Design review: a minibinder against an Mrr-like N-terminal domain

The starting design is a 94-residue helical minibinder that rests its first and fourth helices against the target, a bacterial restriction system protein Mrr-like N-terminal domain-containing protein. Nothing here comes from a binding experiment: every structure and every outcome is a prediction.

Target sequence: MLGLFVISRWRLKRAVRQVIAIFRQNSALDKKTAKTIDELGLKPRGFTEGMFRGRDFKPHALNALVKAGIIKGTGDGRLYLAEDALMASGIEGRIYPH

Starting binder: PNLEGLSPEERQAVLDVGYEKFFQGIQALYAEYEASGGKMSKEEFVAKAVAIFEKNLGELEDEKKEFVKRLEAAPSVEEALKKAVLLYLLMVNQ

Structure prediction before any mutation:
């Protein structure tokens, strides 16, 4: 074994879907309805090296979605899901790219 | 990473490490770009991003070609970053 600390792609895939669902469930869908990480329950757990993190990969997925432009900031610490960017990304519909 | 002689489970474990190191490398590269104060060109950013892909995911030739194509087409470093992270997300969501 490579002795590595690895996030399983299946865990990341699930976490991406969970984060998207959380933003939709909270109606955090535009700058007006944006929510903080704390309000969304997405605060990271603090592990730094890919060690076991209590099996919660949602903060990692959030980070990747923000960097990809799927989740956007308001400039005041709140975030929202850019549904148009999500649709264009192909993440939810790999078989039907935009 | 060398994938020869690996079981399917071992191959996937090596690729998962490569995916994670690639993402970490891209984040570090963007931080270097931000610290440069605009001195790192888009072309330099893309060349370094491709090197990070080669280092960590070099066995994935088709994915590399798509990565290069998307980043070279990006109009800015910020758009190139978005495309690199998007490809990472697409690869891990297979």
């Amino acid at each position: 074994m490579l002795g590595l600390f690895v996030i399983s792609r299946w865990r990341l895939k699930r976490a991406v879907r969970q984060v998207i669902a959380i933003f939709r469930q909270n109606s955090a869908l535009d700058k007006k309805t944006a929510k903080t990480i704390d309000e969304l329950g997405l605060k990271p757990r603090g592990f730094t090296e890919g060690m076991f993190r209590g099996r919660d990969f949602k903060p990692h997925a959030l980070n990747a979605l923000v960097k990809a432009g799927i989740i956007k900031g308001t400039g005041d610490g709140r975030l929202y899901l850019a549904e148009d960017a999500l649709m264009a990304s192909g993440i939810e519909g790999r078989i039907y790219p935009h | 990473p060398n994938l020869e002689g690996l079981s399917p489970e071992e191959r996937q474990a090596v690729l998962d490490v490569g995916y994670e190191k690639f993402f970490q490398g891209i984040q570090a590269l963007y931080a270097e770009y931000e610290a440069s104060g605009g001195k790192m060109s888009k072309e330099e950013f893309v060349a370094k991003a491709v090197a990070i892909f080669e280092k960590n995911l070099g066995e994935l030739e088709d994915e590399k070609k798509e990565f290069v194509k998307r980043l070279e087409a990006a109009p800015s470093v910020e758009e190139a970053l978005k495309k690199a992270v998007l490809l990472y997300l697409l690869m891990v969501n297979q």

On binder helix 1, Q12, V17 and E20 lie along the target's N-terminal stretch (L2, V6, I7, R9), while F23 and Q27 meet the target helix bearing H60, N63, A64 and K67. Binder helix 4, from K82 to N93, crosses that same helix and extends to target S89, I91, R9, L12 and K13. Each step makes one mutation in the binder and is compared with the reference, the best design up to that point.

Step 1. L86V shortens a helix 4 leucine that packs against target S89 and I91. The calculation strongly favors it, and it becomes the reference. V86 keeps S89 and trades I91 for A68, while binder K82 gains target G69 and binder V92 loses target R9. The smaller hydrophobic side chain probably lets helix 4 settle more snugly around target A68.

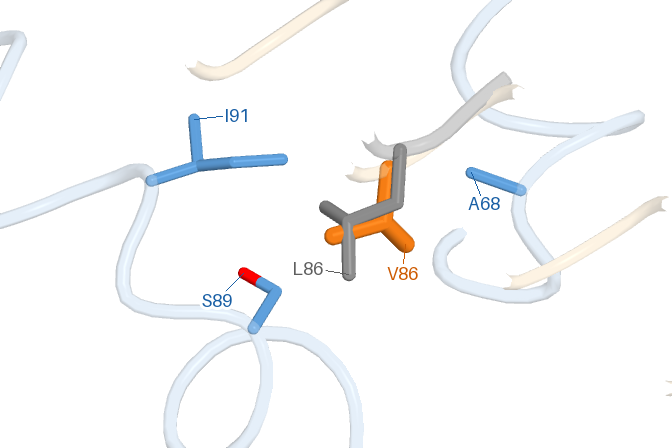
L86V beside target A68, S89 and I91, with the old side chain in gray, the new one in orange and target residues in blue. These views use one predicted model apiece and draw its polar contacts as dashes; the text goes by what most predictions agree on, which may be fewer bonds.

Step 2. E20F puts an aromatic ring on helix 1, where the glutamate only grazes target I7 and H60. The variant ranks level with the reference and is not kept. F20 does pack against target L12 and H60, so added hydrophobic contact here is evidently not enough to improve the design.

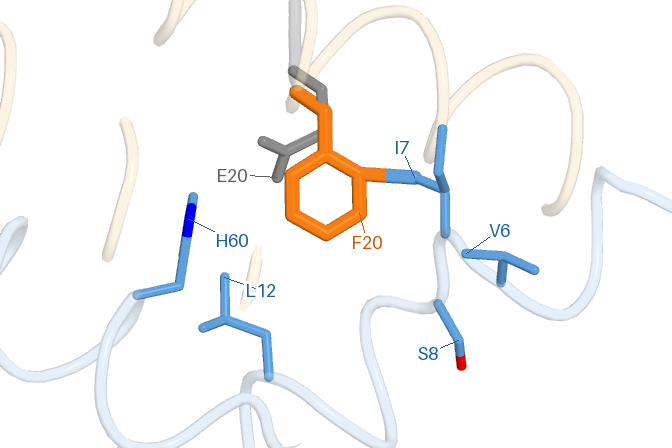
E20F with target V6, I7, S8, L12 and H60.

Step 3. V85L enlarges a helix 4 valine that sits against target A64, K67 and A68. It ranks far lower, and the valine stays. L85 holds K67 and A68 but loses A64; binder V86 also comes off target A68, and binder Q12 off target R9. Alanines allow a partner helix to approach closely, and the longer leucine likely props the two surfaces apart.

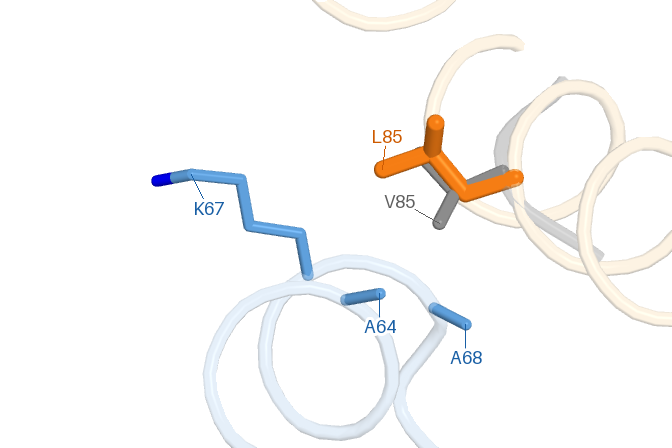
V85L against target A64, K67 and A68.

Step 4. D16T replaces a helix 1 aspartate that lies at the margin of target V6, I7, S8 and R9. This mutation underperforms badly in silico and is dropped. No reliable bound arrangement emerges, which such light contacts do not readily explain. The negative charge may matter near target R9, or the β-branched threonine may suit the binder helix poorly.

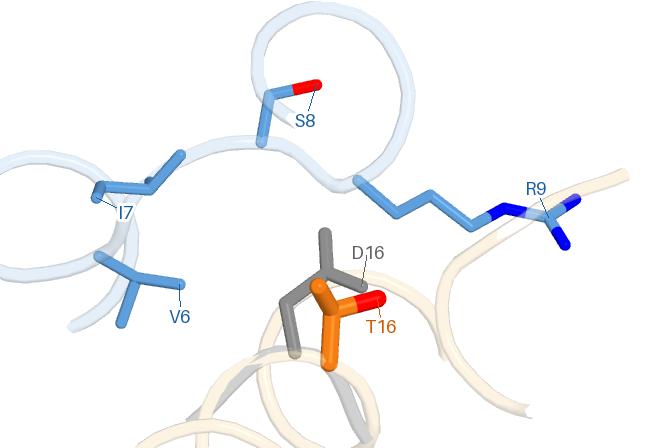
D16T laid onto the earlier design's pose, near target V6, I7, S8 and R9.

Step 5. Y88E changes a helix 4 tyrosine that packs on target L12 and hydrogen-bonds to target H60. The calculation heavily disfavors it, so Y88 is retained. The variant cannot be placed on the target with confidence. Glutamate can accept hydrogen bonds, but it lacks the ring's reach and nonpolar surface, and it would probably leave a charge in a partly buried spot.

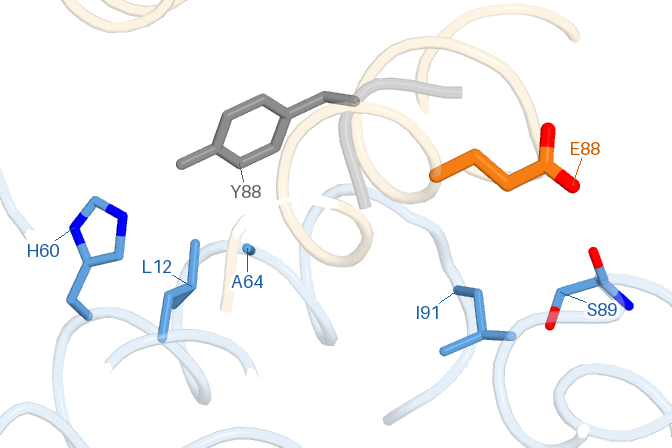
Y88E laid onto the earlier design's pose, with target L12, H60, A64, S89 and I91.

Step 6. L89V trims a helix 4 leucine that contacts target A64 and I91. The result ranks far below the reference and is discarded. Here too, the prediction finds no dependable binding position. Valine is still hydrophobic, but it is probably too short to fill the space between these target residues, even though the same substitution is favored at binder position 86.

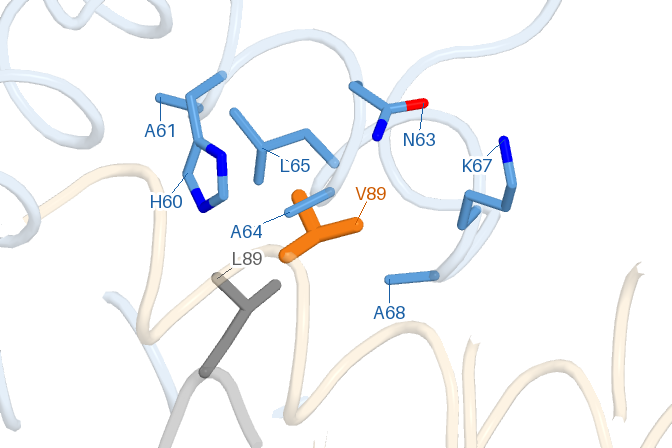
L89V laid onto the earlier design's pose, with target H60, A61, N63, A64, L65, K67 and A68.

Step 7. N93M alters the end of helix 4, where the asparagine touches only target K13. It outperforms the reference in silico and takes its place, carrying V86 along. M93 packs on target L12, K13, V16, I91, R94 and I95, and makes a backbone hydrogen bond with K13. Elsewhere, binder Q27 gains a hydrogen bond to target K67 and V92 regains target R9, while binder Q12 leaves R9 and Y88 leaves L12. The long, flexible, nonpolar side chain appears to reach a hydrophobic patch that asparagine leaves uncovered.

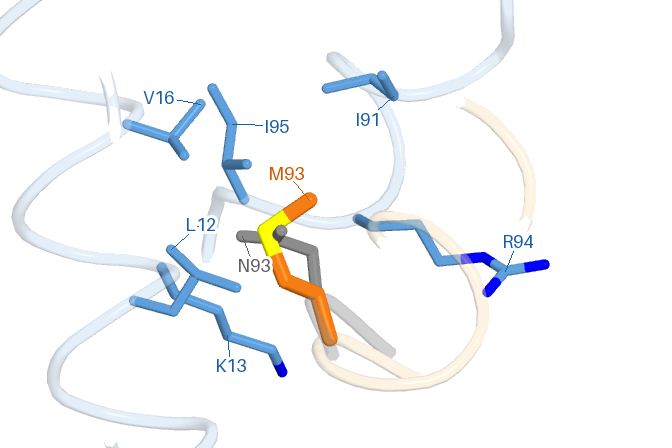
N93M among target L12, K13, V16, I91, R94 and I95.

Step 8. V14A shrinks a helix 1 residue that has no consistent contact with the target. The ranking hardly moves, and V14 remains. Alanine makes no lasting contact either, and binder V92 slips off target R9 at no evident cost. This position seems to lie outside the binding surface.

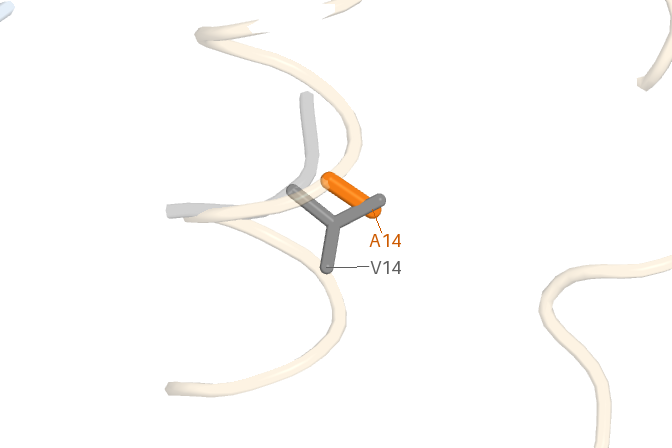
V14A, with no target residue close enough to be drawn.

Step 9. K82E reverses the charge of a helix 4 lysine that rests on target A68 and G69. The calculation is indifferent, so the reference is unchanged. E82 rests on the same residues. Neither of them is charged, which may be why the sign of the binder's charge matters so little here.

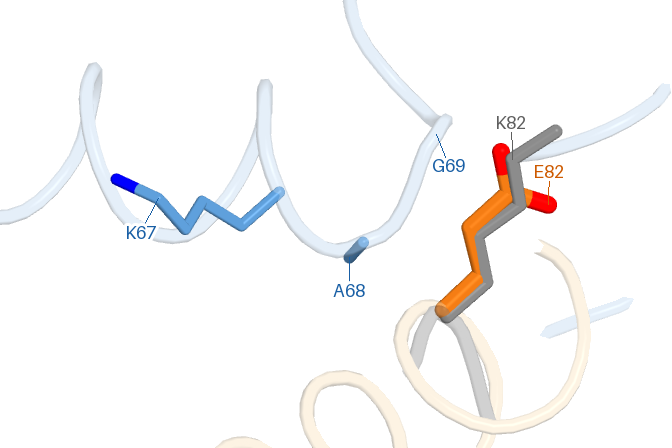
K82E next to target K67, A68 and G69.

Step 10. M93D puts a short acid in place of the methionine that spans target L12, K13, V16, I91, R94 and I95. The variant ranks lower, and methionine is kept. D93 forms a salt bridge with K13 but gives up the rest of the patch, and binder L90 loses target R94. Binder E20 and Y88 pick up target I7 and L12, respectively, without making up the difference. Taken with the original asparagine, this suggests that nonpolar reach is worth more here than a polar group or a matched charge.

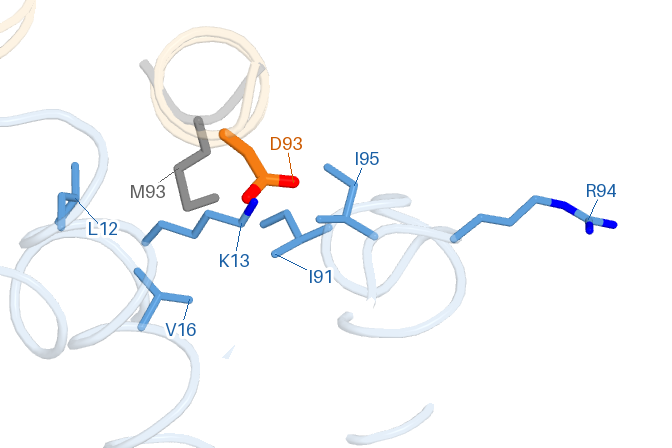
M93D with target L12, K13, V16, I91, R94 and I95.

Step 11. L81A cuts back a helix 4 leucine that just brushes target K67. It performs on a par with the reference in silico and is not adopted. A81 has no regular contact with the target, so the leucine's glancing touch probably contributes little.

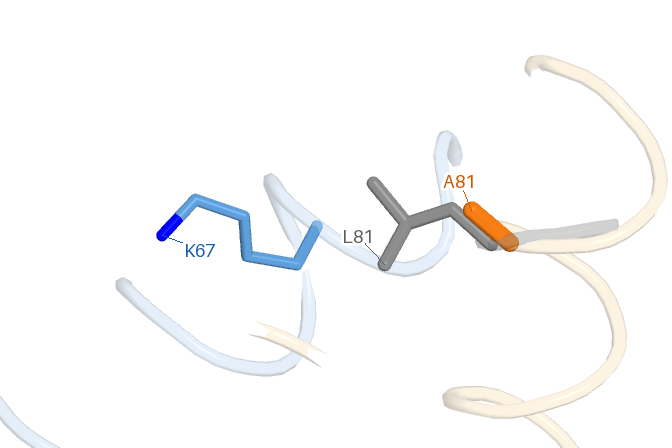
L81A near target K67.

Step 12. E20F returns, now in the design carrying M93, where the glutamate packs against target F5. Once more the calculation shows no real preference, and E20 stays. F20 contacts target F5, I7 and H60, while binder V92 loses target R9. The ring finds partly different partners in the two backgrounds, which suggests an adaptable area of the target with no defined pocket to reward it.

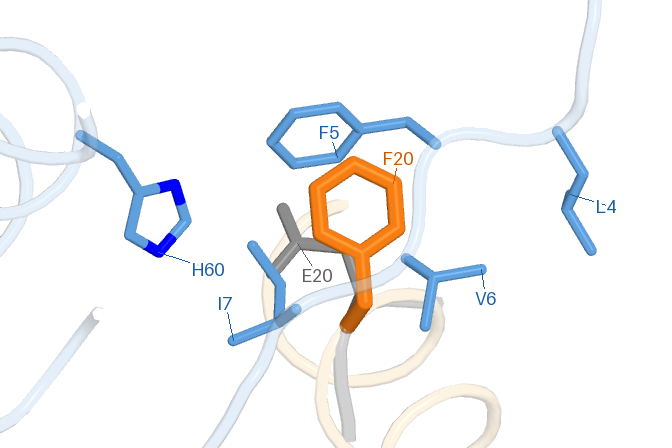
E20F with target L4, F5, V6, I7 and H60.

Step 13. L81K places a long, positively charged side chain where the leucine skims target K67. The two designs rank about equally, and the leucine is left in place. K81 hydrogen-bonds to the backbone of K67, but binder Q27 loses its hydrogen bonds to target N63 and K67, and binder F23 loses target H60. These changes may cancel, although the similar results for leucine, alanine and lysine point more simply to a tolerant edge position.

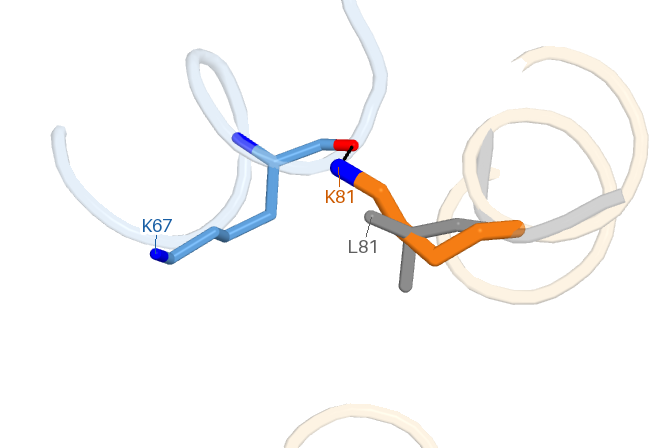
L81K near target K67.

Step 14. L90I changes the branching of a helix 4 leucine that packs on target I91 and R94 and has a backbone hydrogen bond with R94. It is neither favored nor disfavored, and is not carried forward. I90 moves to target I95 and Y96; binder M93 loses target L12 and I95, while binder Y88 regains L12. The hydrophobic contacts seem to be redistributed with no net gain.

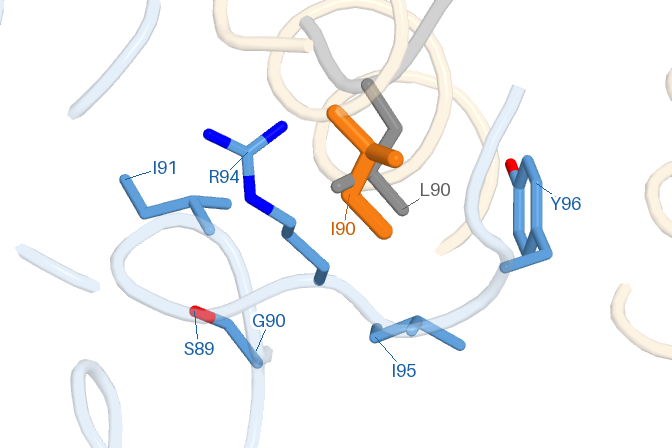
L90I with target S89, G90, I91, R94, I95 and Y96.

Step 15. Y19R replaces a helix 1 tyrosine that makes no sustained contact with the target. The variant ranks higher and becomes the reference, keeping V86 and M93. R19 hydrogen-bonds to the backbone of target I7 and packs against target R9. Binder D16 now packs on target S8 and hydrogen-bonds to the R9 backbone, and binder Q12 returns to R9, though binder L90 loses target R94 and Q27 loses its bond to target K67. Arginine's length and hydrogen-bond donors probably secure the exposed backbone of this target loop, despite the like charge on R9.

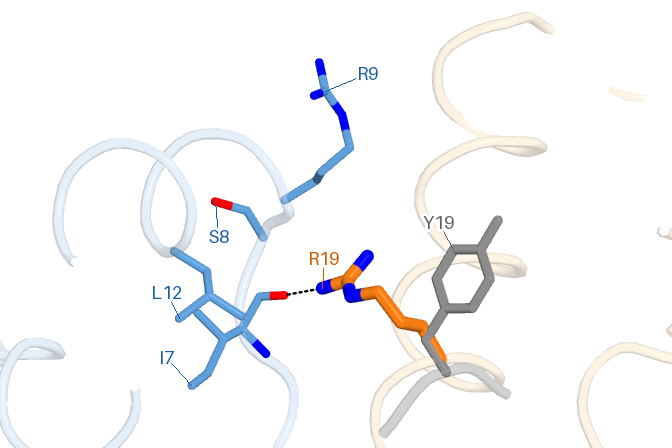
Y19R beside target I7, S8, R9 and L12.

Step 16. L89K introduces a charge at the leucine that now packs on target A64, L65 and I91. It is strongly disfavored by the calculation, and L89 is retained. No trustworthy complex is predicted. Lysine has the length that valine lacks, but it would likely bury its charge among nonpolar residues. Together, the two variants suggest that this site needs both sufficient size and hydrophobic character.

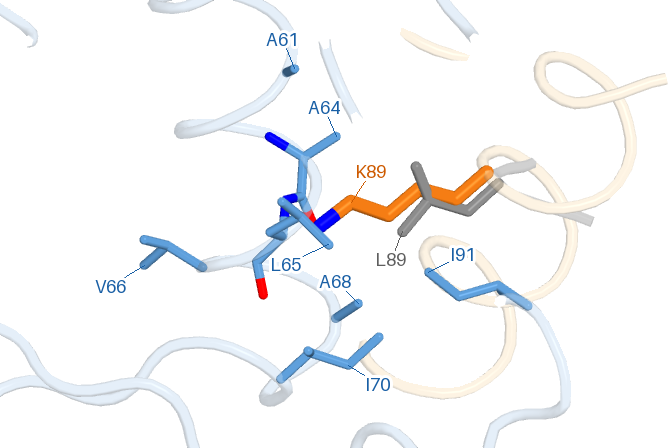
L89K laid onto the earlier design's pose, with target A61, A64, L65, V66, A68, I70 and I91.

Step 17. R19D reverses the charge of the arginine that bonds to the target I7 backbone and packs on target R9. In silico it underperforms by a wide margin, so R19 stays. D19 makes a salt bridge with R9, but the bond to I7 is gone. Binder Q12 and D16 lose their packing on R9, and binder E20 loses its hydrogen bond to target H60. New contacts from binder Y88 to target L12, and from binder M91 to target R9 through a backbone hydrogen bond, do not compensate. Arginine's advantage over both tyrosine and aspartate plausibly lies in its hold on the loop backbone.

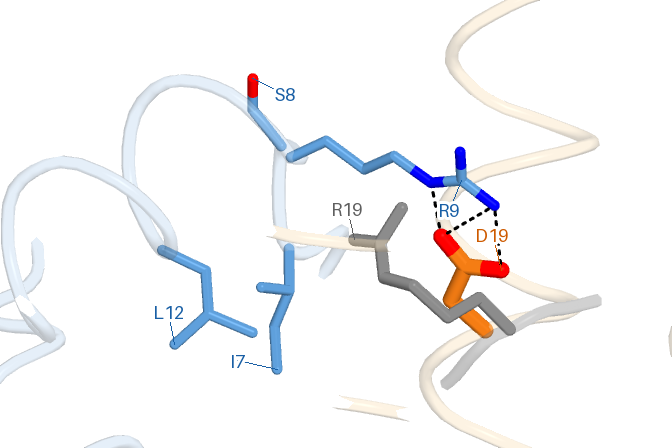
R19D beside target I7, S8, R9 and L12.

The best design overall is the reference from step 15, which combines L86V, N93M and Y19R. It ranks far higher than the starting design, and its interface is predicted with confidence.

Final binder: PNLEGLSPEERQAVLDVGREKFFQGIQALYAEYEASGGKMSKEEFVAKAVAIFEKNLGELEDEKKEFVKRLEAAPSVEEALKKAVVLYLLMVMQ

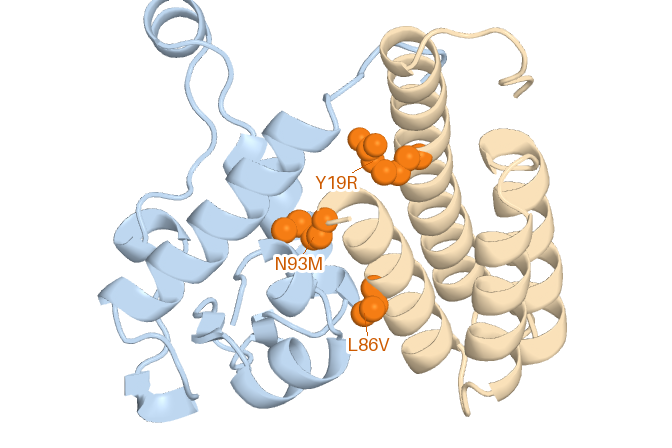
The whole final complex, with the target in pale blue, the binder in pale orange and the side chains that differ from the start as orange spheres.

For this target, the predictions favor a closely fitted hydrophobic face on binder helix 4. Compact valines suit positions 85 and 86, against target A64, K67, A68 and S89. Position 89 wants leucine to fill the space at target A64, L65 and I91, and position 88 favors tyrosine over glutamate beside target H60 and A64. At 93, a long nonpolar residue such as methionine does best, reaching target K13, V16 and I91.

On helix 1, the predictions favor polar side chains that engage the target backbone from I7 to R9, with arginine at 19 and aspartate kept at 16. Binder F23 and Q27 also contact the target's H60 to K67 helix, but are untested. Binder positions 14, 20, 81, 82 and 90 tolerate the substitutions tried without benefiting from them.

The predictions argue against leucine at 85 or 86, a shorter or charged residue at 89, glutamate at 88 and threonine at 16. They also warn against choosing acids simply to match the target's positive charges: aspartates at 19 and 93 form salt bridges with target R9 and K13, yet both rank below the residues they replace.